# Mutating an antibody Fv against an AraC/XylS-type domain

The target is the HTH araC/xylS-type domain-containing protein from Nitrospira sp. KM1.

Target sequence: MGIPFSQYLTSIRITKAKLLLTGEGLSVTDVATMLGFSDSFAFSHFFKRIEGCSPSAFKRRQTSRYDLNYKMMAL

Starting Fv, numbered sequentially along each chain: VH: EVQLVESGGDLVKPGGSLKLSCAASGFPFSVYYMSWVRQTPDKRLEWVATIKHDGSSTYYPDTVKGRFTISRDNAKNTLYLQMSSLKSEDTAMYYCTRALYLEDSDWILYTYWGQGTSVTVSS VL: NIMMTQSPSSLAVSAGEKVTMNCKSSQSLLNSKIKKDVLAWYQQKPGQSPKLLIYWASSRRSGVPDRFTGSGSGTDFTLTISSVQTEDLAVYYCHQGLSVSSSTFGGGTKLEIK

Predicted complex (target, then binder):
Amino acid sequence: MGIPFSQYLTSIRITKAKLLLTGEGLSVTDVATMLGFSDSFAFSHFFKRIEGCSPSAFKRRQTSRYDLNYKMMAL
Amino acid sequence: EVQLVESGGDLVKPGGSLKLSCAASGFPFSVYYMSWVRQTPDKRLEWVATIKHDGSSTYYPDTVKGRFTISRDNAKNTLYLQMSSLKSEDTAMYYCTRALYLEDSDWILYTYWGQGTSVTVSS
Amino acid sequence: NIMMTQSPSSLAVSAGEKVTMNCKSSQSLLNSKIKKDVLAWYQQKPGQSPKLLIYWASSRRSGVPDRFTGSGSGTDFTLTISSVQTEDLAVYYCHQGLSVSSSTFGGGTKLEIK
């Protein structure tokens, strides 16, 4: 038995969020827009629920540790 | 850091063929759409080809469709452009680019560019 | 095919001056799903490859100085440099990316510093 379809979709969305936050030089607000969230607050809540930290905190850590944390992203 | 290094540009005769390569590093190559964009001697920029992250879809403007083939080898982190039936108007600097493309909304940007490789088509 | 027209083709200004350059598309660049104009500005300094400055008409890419401002909507767009620096010597290209198969650049505006 695989994972539920809704949980599968959530894993895809979080993976896309991580790639957009770290790889493209985009604001958190624009990443939220690209992923279809109504605002950056809704995106931040979603992201923190799954990852345990805010998108801004993730982007800051990943920027300072970009090469080391790259392999930890789920694809 | 993101790096894109093109190679394979050369002087070729009209009607000839040439294969360009782009070595990618510093990012997860296999998750990104990639494109070729060229700059002609008059400094105009022209999109040439785009390929989906898994290689399953390719896109071309009418100016090169049927003559150029974009491909990729994700195991080697390498993008290719096979050019055939070359014409003098194909003379340009060819840039490898990393595209930002989201299928759900269908719009595209070129967020990183290589340094280019020069192709000259002349008798 | 979407035509992109830039003006002027070239201009020269002194450092510290304000510069405005224009881009007009033959069709609206509004993407209805994201409610954004898919208009980008690229900077190409002498001897270098192009670099993305502005996306979605007005969003500055991270690391781009705030003296660069993109504005406009629909078919008419403007790039403004509020106080030109010597390192801003470049050709500036506008670009529409309305789909994976529709991507065109303007002819460029060459900025020179006196």

All structures and binding outcomes here are computed predictions, and none has been measured.

## Heavy-chain Y32I

The first candidate replaces heavy-chain Tyr32 in CDR-H1, which only grazes target Leu19, Gly23 and Glu24, with isoleucine. Under Y32I, binding to the target is predicted to be worse, so the starting design remains the incumbent.

The isoleucine rests against target Leu19, and heavy-chain Tyr112 gains a hydrogen bond to the backbone of target Gly23. These added contacts do not explain the decline.

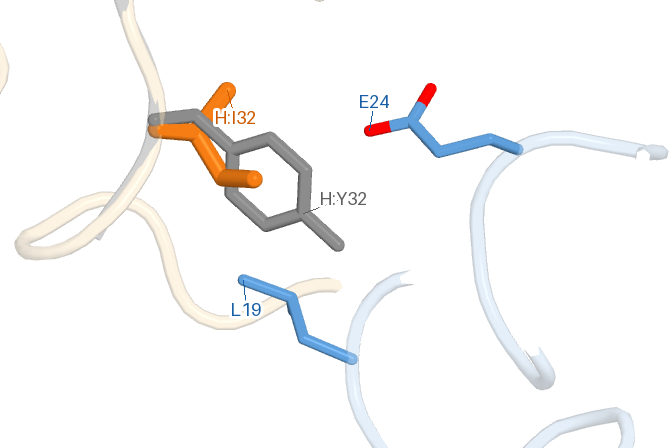
Heavy-chain Y32I near target Leu19 and Glu24, with the old binder laid onto the new pose, the old side chain gray, the new one orange and target residues blue. These views use one predicted model apiece and draw its polar contacts as dashes; only those that persist from model to model count as bonds in the text.

## Heavy-chain L100M

Heavy-chain Leu100 in CDR-H3 lies against target Glu24 and Leu26, and this candidate makes it methionine. Our model estimates that L100M greatly diminishes binding, and the incumbent stays.

No reliable pose emerges, so there are no new contacts to interpret. Both residues are hydrophobic, which suggests that the compact, branched shape of leucine matters here.

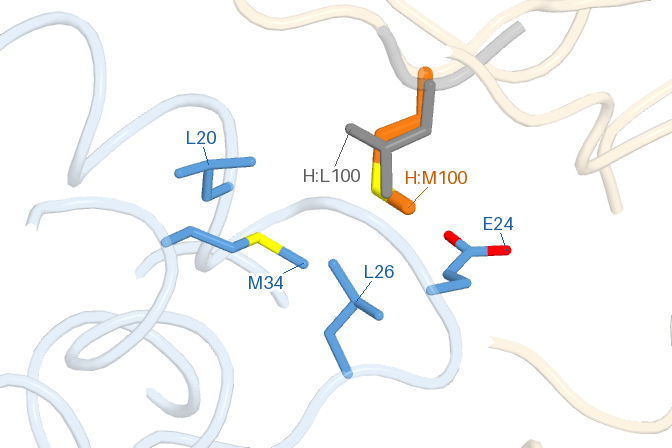
Heavy-chain L100M with target Leu20, Glu24, Leu26 and Met34.

## Light-chain Y55W

Light-chain Tyr55, a framework residue, contacts target Leu26 and Asp30 and hydrogen-bonds to the aspartate. Changing it to tryptophan is predicted to be unfavorable, and the mutation is dropped.

The larger ring also reaches target Met34, and light-chain Lys36 meets target Thr33, but the ring's hydrogen bond is gone. Light-chain Arg61 and Ser62 also lose their hydrogen bonds to the backbone of target Glu24 and Gly25. The extra packing probably cannot repay these polar losses.

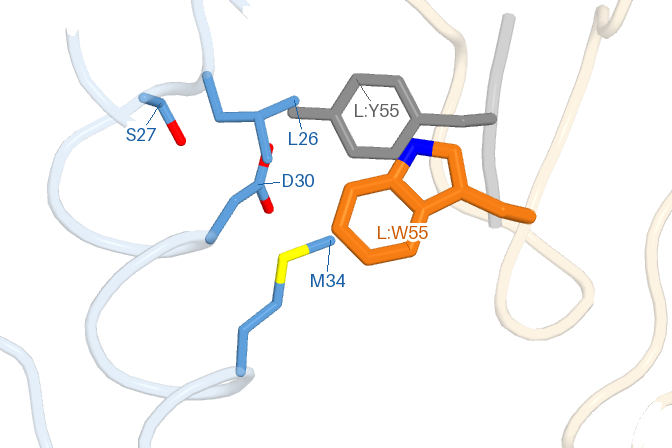
Light-chain Y55W with target Leu26, Ser27, Asp30 and Met34.

## Heavy-chain W107Y

Heavy-chain Trp107 in CDR-H3, which leans on target Met34, becomes tyrosine. The binder bearing W107Y is expected to engage the target less tightly than the incumbent does, so tryptophan stays.

Tyrosine still touches the same methionine, and the contacts alone leave the result unexplained. The broader indole may simply cover that flexible, sulfur-containing side chain better.

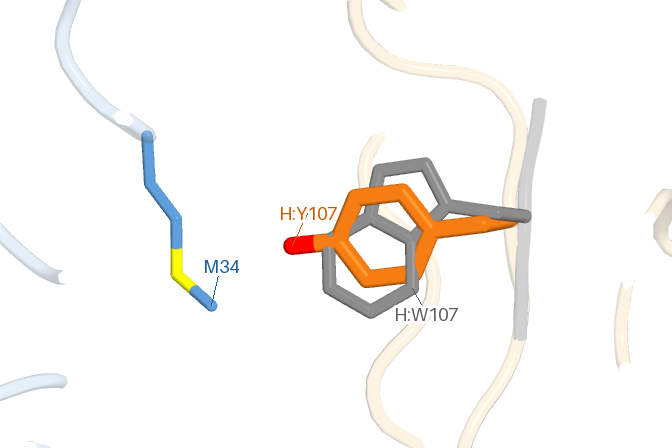
Heavy-chain W107Y beside target Met34, with the old binder laid onto the new pose.

## Light-chain Y55D

This candidate puts aspartate in place of light-chain Tyr55, whose ring meets target Leu26 and whose hydroxyl can bond to target Asp30. Under Y55D, predicted binding is far worse, and the incumbent is kept.

The model cannot place this binder with confidence. A likely reason is that aspartate removes the aromatic surface while bringing a negative charge near the target's own Asp30.

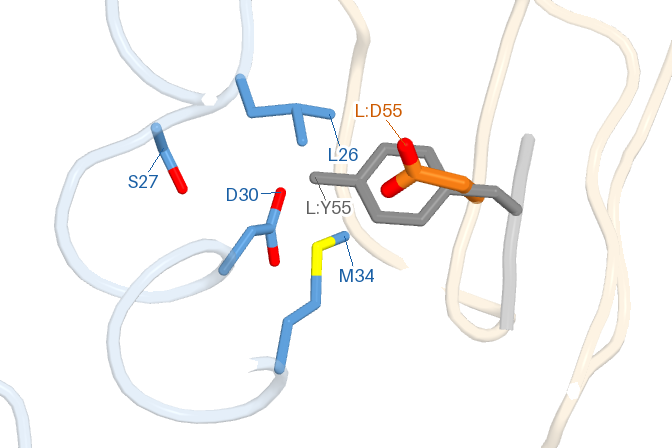
Light-chain Y55D with target Leu26, Ser27, Asp30 and Met34.

## Light-chain S59K

Light-chain Ser59 in CDR-L2 hydrogen-bonds to target Asp30 and here becomes lysine. Our model estimates that S59K diminishes binding, so serine is retained.

Lysine lies against the aspartate and forms a salt bridge with it. However, as with Y55W, light-chain Arg61 and Ser62 lose their bonds to the backbone of target Glu24 and Gly25. Fitting in the long side chain may disturb this neighboring loop contact, at a cost greater than the charge pair returns.

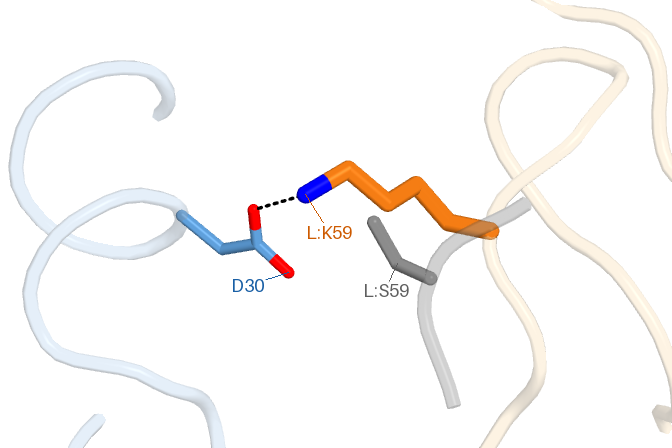
Light-chain S59K beside target Asp30.

## Heavy-chain S105Q

Heavy-chain Ser105 in CDR-H3 has no consistent contact with the target. Changing it to glutamine is predicted to be favorable, and this candidate becomes the incumbent.

Glutamine hydrogen-bonds to the backbone of target Met34, probably because its longer side chain spans a gap that serine cannot. Heavy-chain Tyr112 also bonds to the backbone of target Gly23, although that bond accompanies the unfavorable Y32I too and is a less convincing explanation.

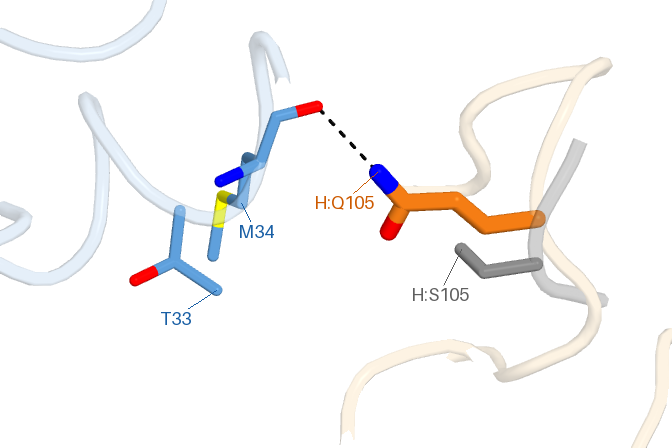
Heavy-chain S105Q near target Thr33 and Met34, with the old binder laid onto the new pose.

## Light-chain I34L

With heavy-chain S105Q in place, leucine replaces light-chain Ile34, a CDR-L1 residue that just brushes target Thr33. The binder bearing I34L is predicted to engage the target about as tightly as the incumbent does, and it is not adopted.

Leucine makes fuller contact with the threonine, but this small patch apparently contributes little.

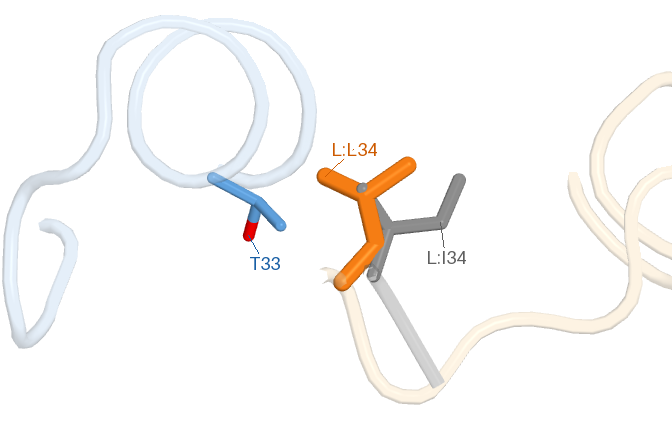
Light-chain I34L beside target Thr33.

## Light-chain R61L

Light-chain Arg61 in CDR-L2 hydrogen-bonds to the backbone of target Glu24 and rests on target Gly25. Under R61L, predicted binding is essentially unaffected, and the incumbent keeps its arginine.

Leucine only skims target Glu24, Gly25 and Leu26, and heavy-chain Tyr112 loses its bond to target Gly23. Meanwhile, heavy-chain Tyr32 gains a hydrogen bond to target Glu24, and heavy-chain Leu100 reaches target Leu20. The gains may offset the losses.

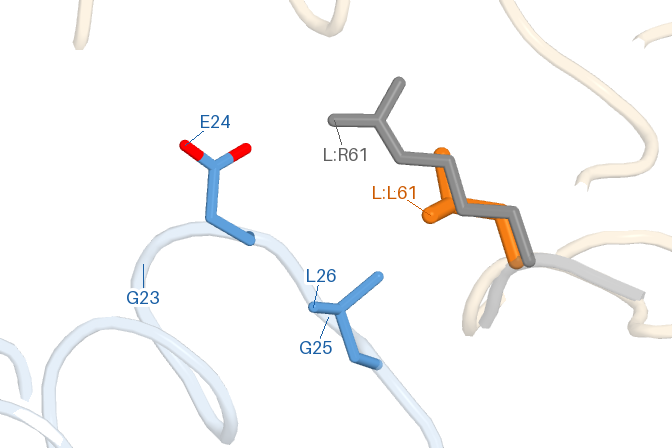
Light-chain R61L with target Gly23, Glu24, Gly25 and Leu26.

## Light-chain R61Y

The same light-chain Arg61, in contact with target Glu24 and Gly25, now becomes tyrosine. Our model estimates that R61Y sharply diminishes binding, and the mutation is discarded.

Tyrosine itself is well connected, bonding to the backbone and side chain of target Glu24 and touching target Leu26. Yet light-chain Ser62 loses its hydrogen bonds to target Gly25, and heavy-chain Tyr112 its bond to target Gly23. Since the tolerated leucine also costs the latter bond, disruption at light-chain Ser62 is the likelier cause.

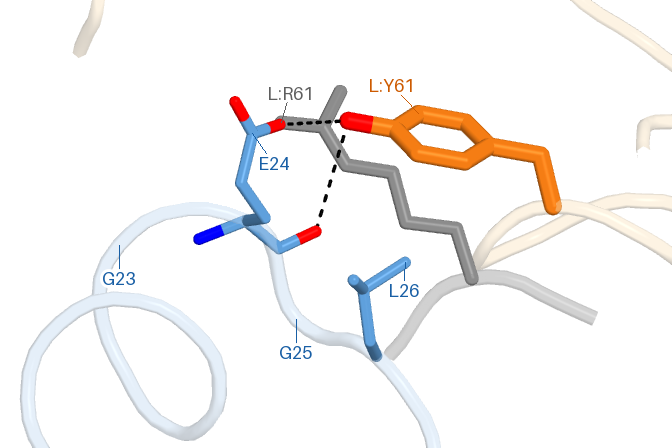
Light-chain R61Y with target Gly23, Glu24, Gly25 and Leu26.

## Light-chain I34H

Histidine brings a polar ring to the site of light-chain Ile34, which has only a glancing contact with target Thr33. The mutation is predicted to have no appreciable effect, so isoleucine stays.

Histidine settles against the threonine, and heavy-chain Val31 picks up target Leu75. As with leucine, closer contact at this position seems to offer little.

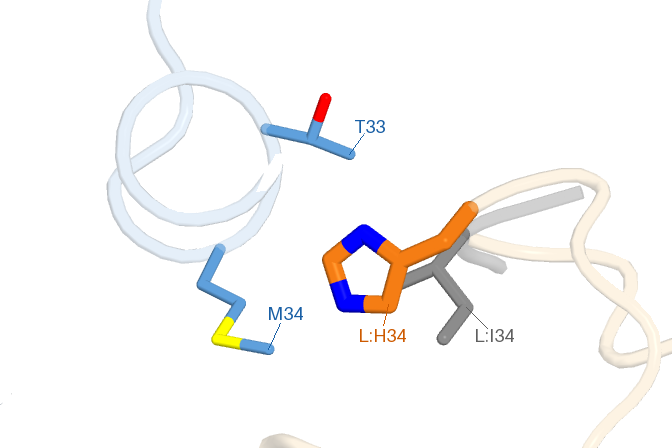
Light-chain I34H with target Thr33 and Met34.

## Heavy-chain L102V

In the incumbent, heavy-chain Leu102 of CDR-H3 nestles against target Met34 and Leu75. The binder bearing L102V is expected to engage the target less tightly than the incumbent does, and it is set aside.

Valine, a carbon shorter, scarcely reaches either partner, and heavy-chain Tyr112 loses its bond to target Gly23. New contacts from heavy-chain Leu100 to target Met34 and from light-chain Ile34 to target Thr33 apparently cannot replace leucine's hydrophobic reach.

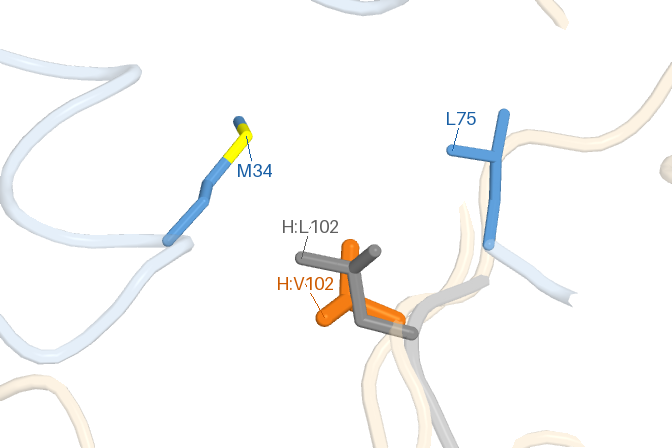
Heavy-chain L102V with target Met34 and Leu75.

## Light-chain Y55N

Asparagine replaces light-chain Tyr55, which in the incumbent lies against target Leu26 and Asp30 and hydrogen-bonds to that aspartate and to the backbone of target Ser27. Under Y55N, binding is predicted to be far worse, and tyrosine is kept.

No dependable pose is found. Because neutral asparagine fares badly just as aspartate does, loss of the aromatic ring is a more plausible shared cause than charge repulsion.

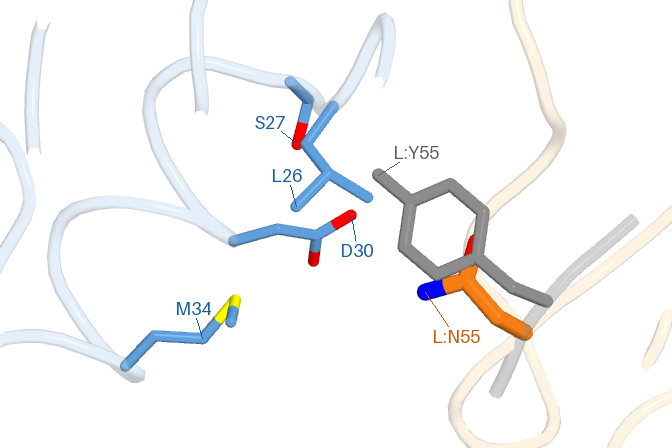
Light-chain Y55N with target Leu26, Ser27, Asp30 and Met34.

## Heavy-chain Y101R

Heavy-chain Tyr101 in CDR-H3, in marginal contact with target Leu75, becomes arginine. Our model estimates that Y101R boosts binding, and it joins S105Q in the incumbent.

Arginine is just as marginal, so its own contacts do not explain the gain. Elsewhere, heavy-chain Val31 meets target Met72, and heavy-chain Tyr32 rests on target Leu19 and bonds to target Glu24. Heavy-chain Pro28 leaves target Tyr70, heavy-chain Tyr112 loses its bond to target Gly23, and light-chain Arg61 lifts off target Gly25. The benefit may be indirect, arising from a reseating of CDR-H1.

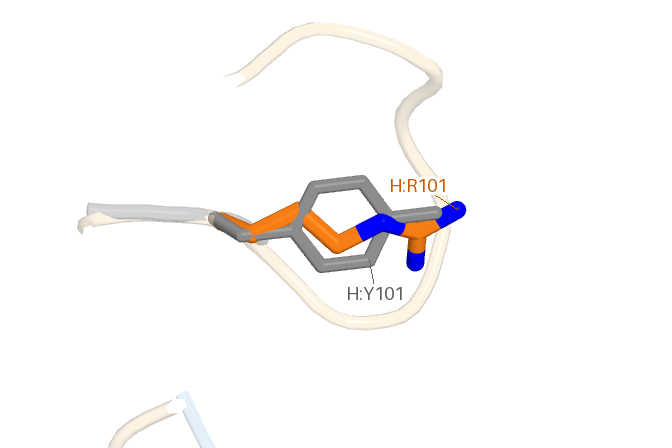
Heavy-chain Y101R, with no target residue close enough to be drawn.

## Light-chain I34L alongside heavy-chain Y101R and S105Q

Light-chain Ile34 still only brushes target Thr33, and leucine is tried in this new background. Its predicted effect is again negligible, and the incumbent stands.

This time leucine hardly reaches the threonine, while heavy-chain Leu102 gains a contact with target Leu20. The light-chain position appears tolerant because it is peripheral.

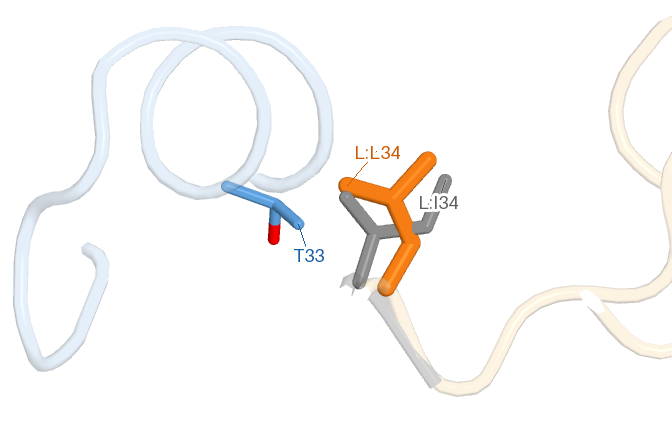
Light-chain I34L near target Thr33.

## Heavy-chain E103D

Heavy-chain Glu103 in CDR-H3 shares a backbone-to-backbone hydrogen bond with target Leu75 and is here shortened to aspartate. The binder bearing E103D is predicted to engage the target about as tightly as the incumbent does, so glutamate remains.

The bond persists. It uses only main-chain atoms, and the charge is unchanged, which probably explains why the shortening is tolerated.

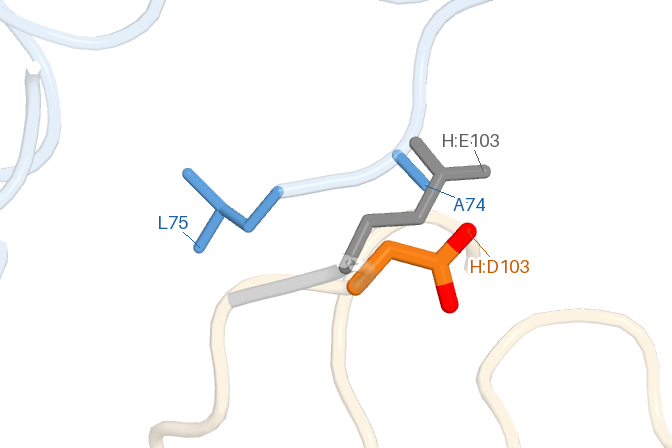
Heavy-chain E103D with target Ala74 and Leu75.

## Heavy-chain T111S

Heavy-chain Thr111 in CDR-H3 both touches and hydrogen-bonds to target Glu24, and serine removes its methyl group. Under T111S, predicted binding is about the same, and the incumbent is unchanged.

Serine keeps the hydrogen bond but gives up the packing, and heavy-chain Leu100 loses contact with target Leu20. The hydroxyl seems to be the useful part of this residue.

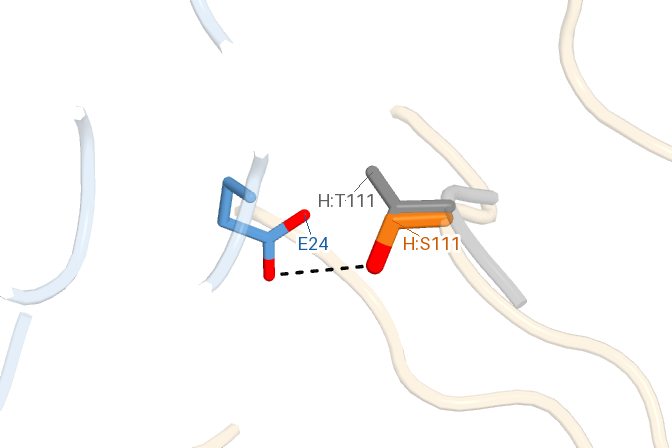
Heavy-chain T111S beside target Glu24.

## The resulting design

The best design overall carries heavy-chain Y101R and S105Q, with the light chain unchanged. It is predicted to bind far better than the starting Fv, with moderate confidence in the modelled interface.

Final sequence: VH: EVQLVESGGDLVKPGGSLKLSCAASGFPFSVYYMSWVRQTPDKRLEWVATIKHDGSSTYYPDTVKGRFTISRDNAKNTLYLQMSSLKSEDTAMYYCTRALRLEDQDWILYTYWGQGTSVTVSS VL: NIMMTQSPSSLAVSAGEKVTMNCKSSQSLLNSKIKKDVLAWYQQKPGQSPKLLIYWASSRRSGVPDRFTGSGSGTDFTLTISSVQTEDLAVYYCHQGLSVSSSTFGGGTKLEIK

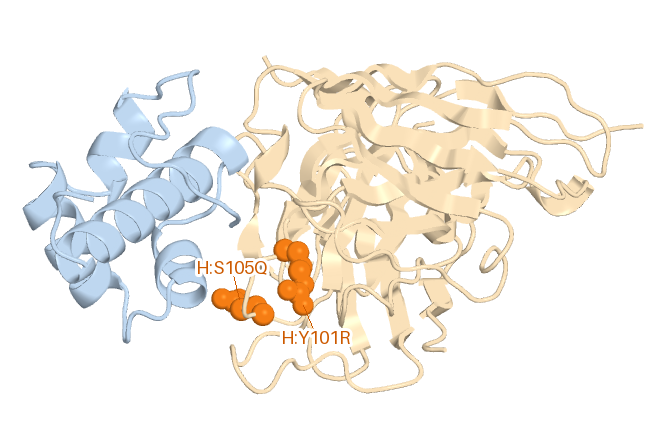
The whole final complex, with the target pale blue, the binder pale orange and the side chains of heavy-chain Y101R and S105Q as orange spheres.

## What this target wants from a binder

Around target Leu26, Asp30 and Met34, the predictions favor large aromatic and aliphatic side chains. Light-chain Tyr55 supplies both a ring and a hydroxyl, and heavy-chain Leu100 prefers its branched shape to methionine. Heavy-chain Leu102 and Trp107 cover the target's Met34 together with the untested light-chain Trp56.

The favored polar contacts include a hydroxyl at heavy-chain position 111 for target Glu24, which heavy-chain Tyr32 and the untested Arg98 also engage. Small light-chain Ser59 suits target Asp30, and heavy-chain Gln105 reaches the backbone of target Met34. Arginine is favored at heavy-chain position 101, possibly indirectly. The target's tail, Met72 to Leu75, meets heavy-chain Val31 and the backbone of heavy-chain Glu103.

The predictions argue against removing the ring at light-chain position 55 or shrinking heavy-chain Leu102 or Trp107. They also disfavor bulky replacements that break the backbone bond between light-chain Ser62 and target Gly25, even when the new residue makes attractive contacts of its own.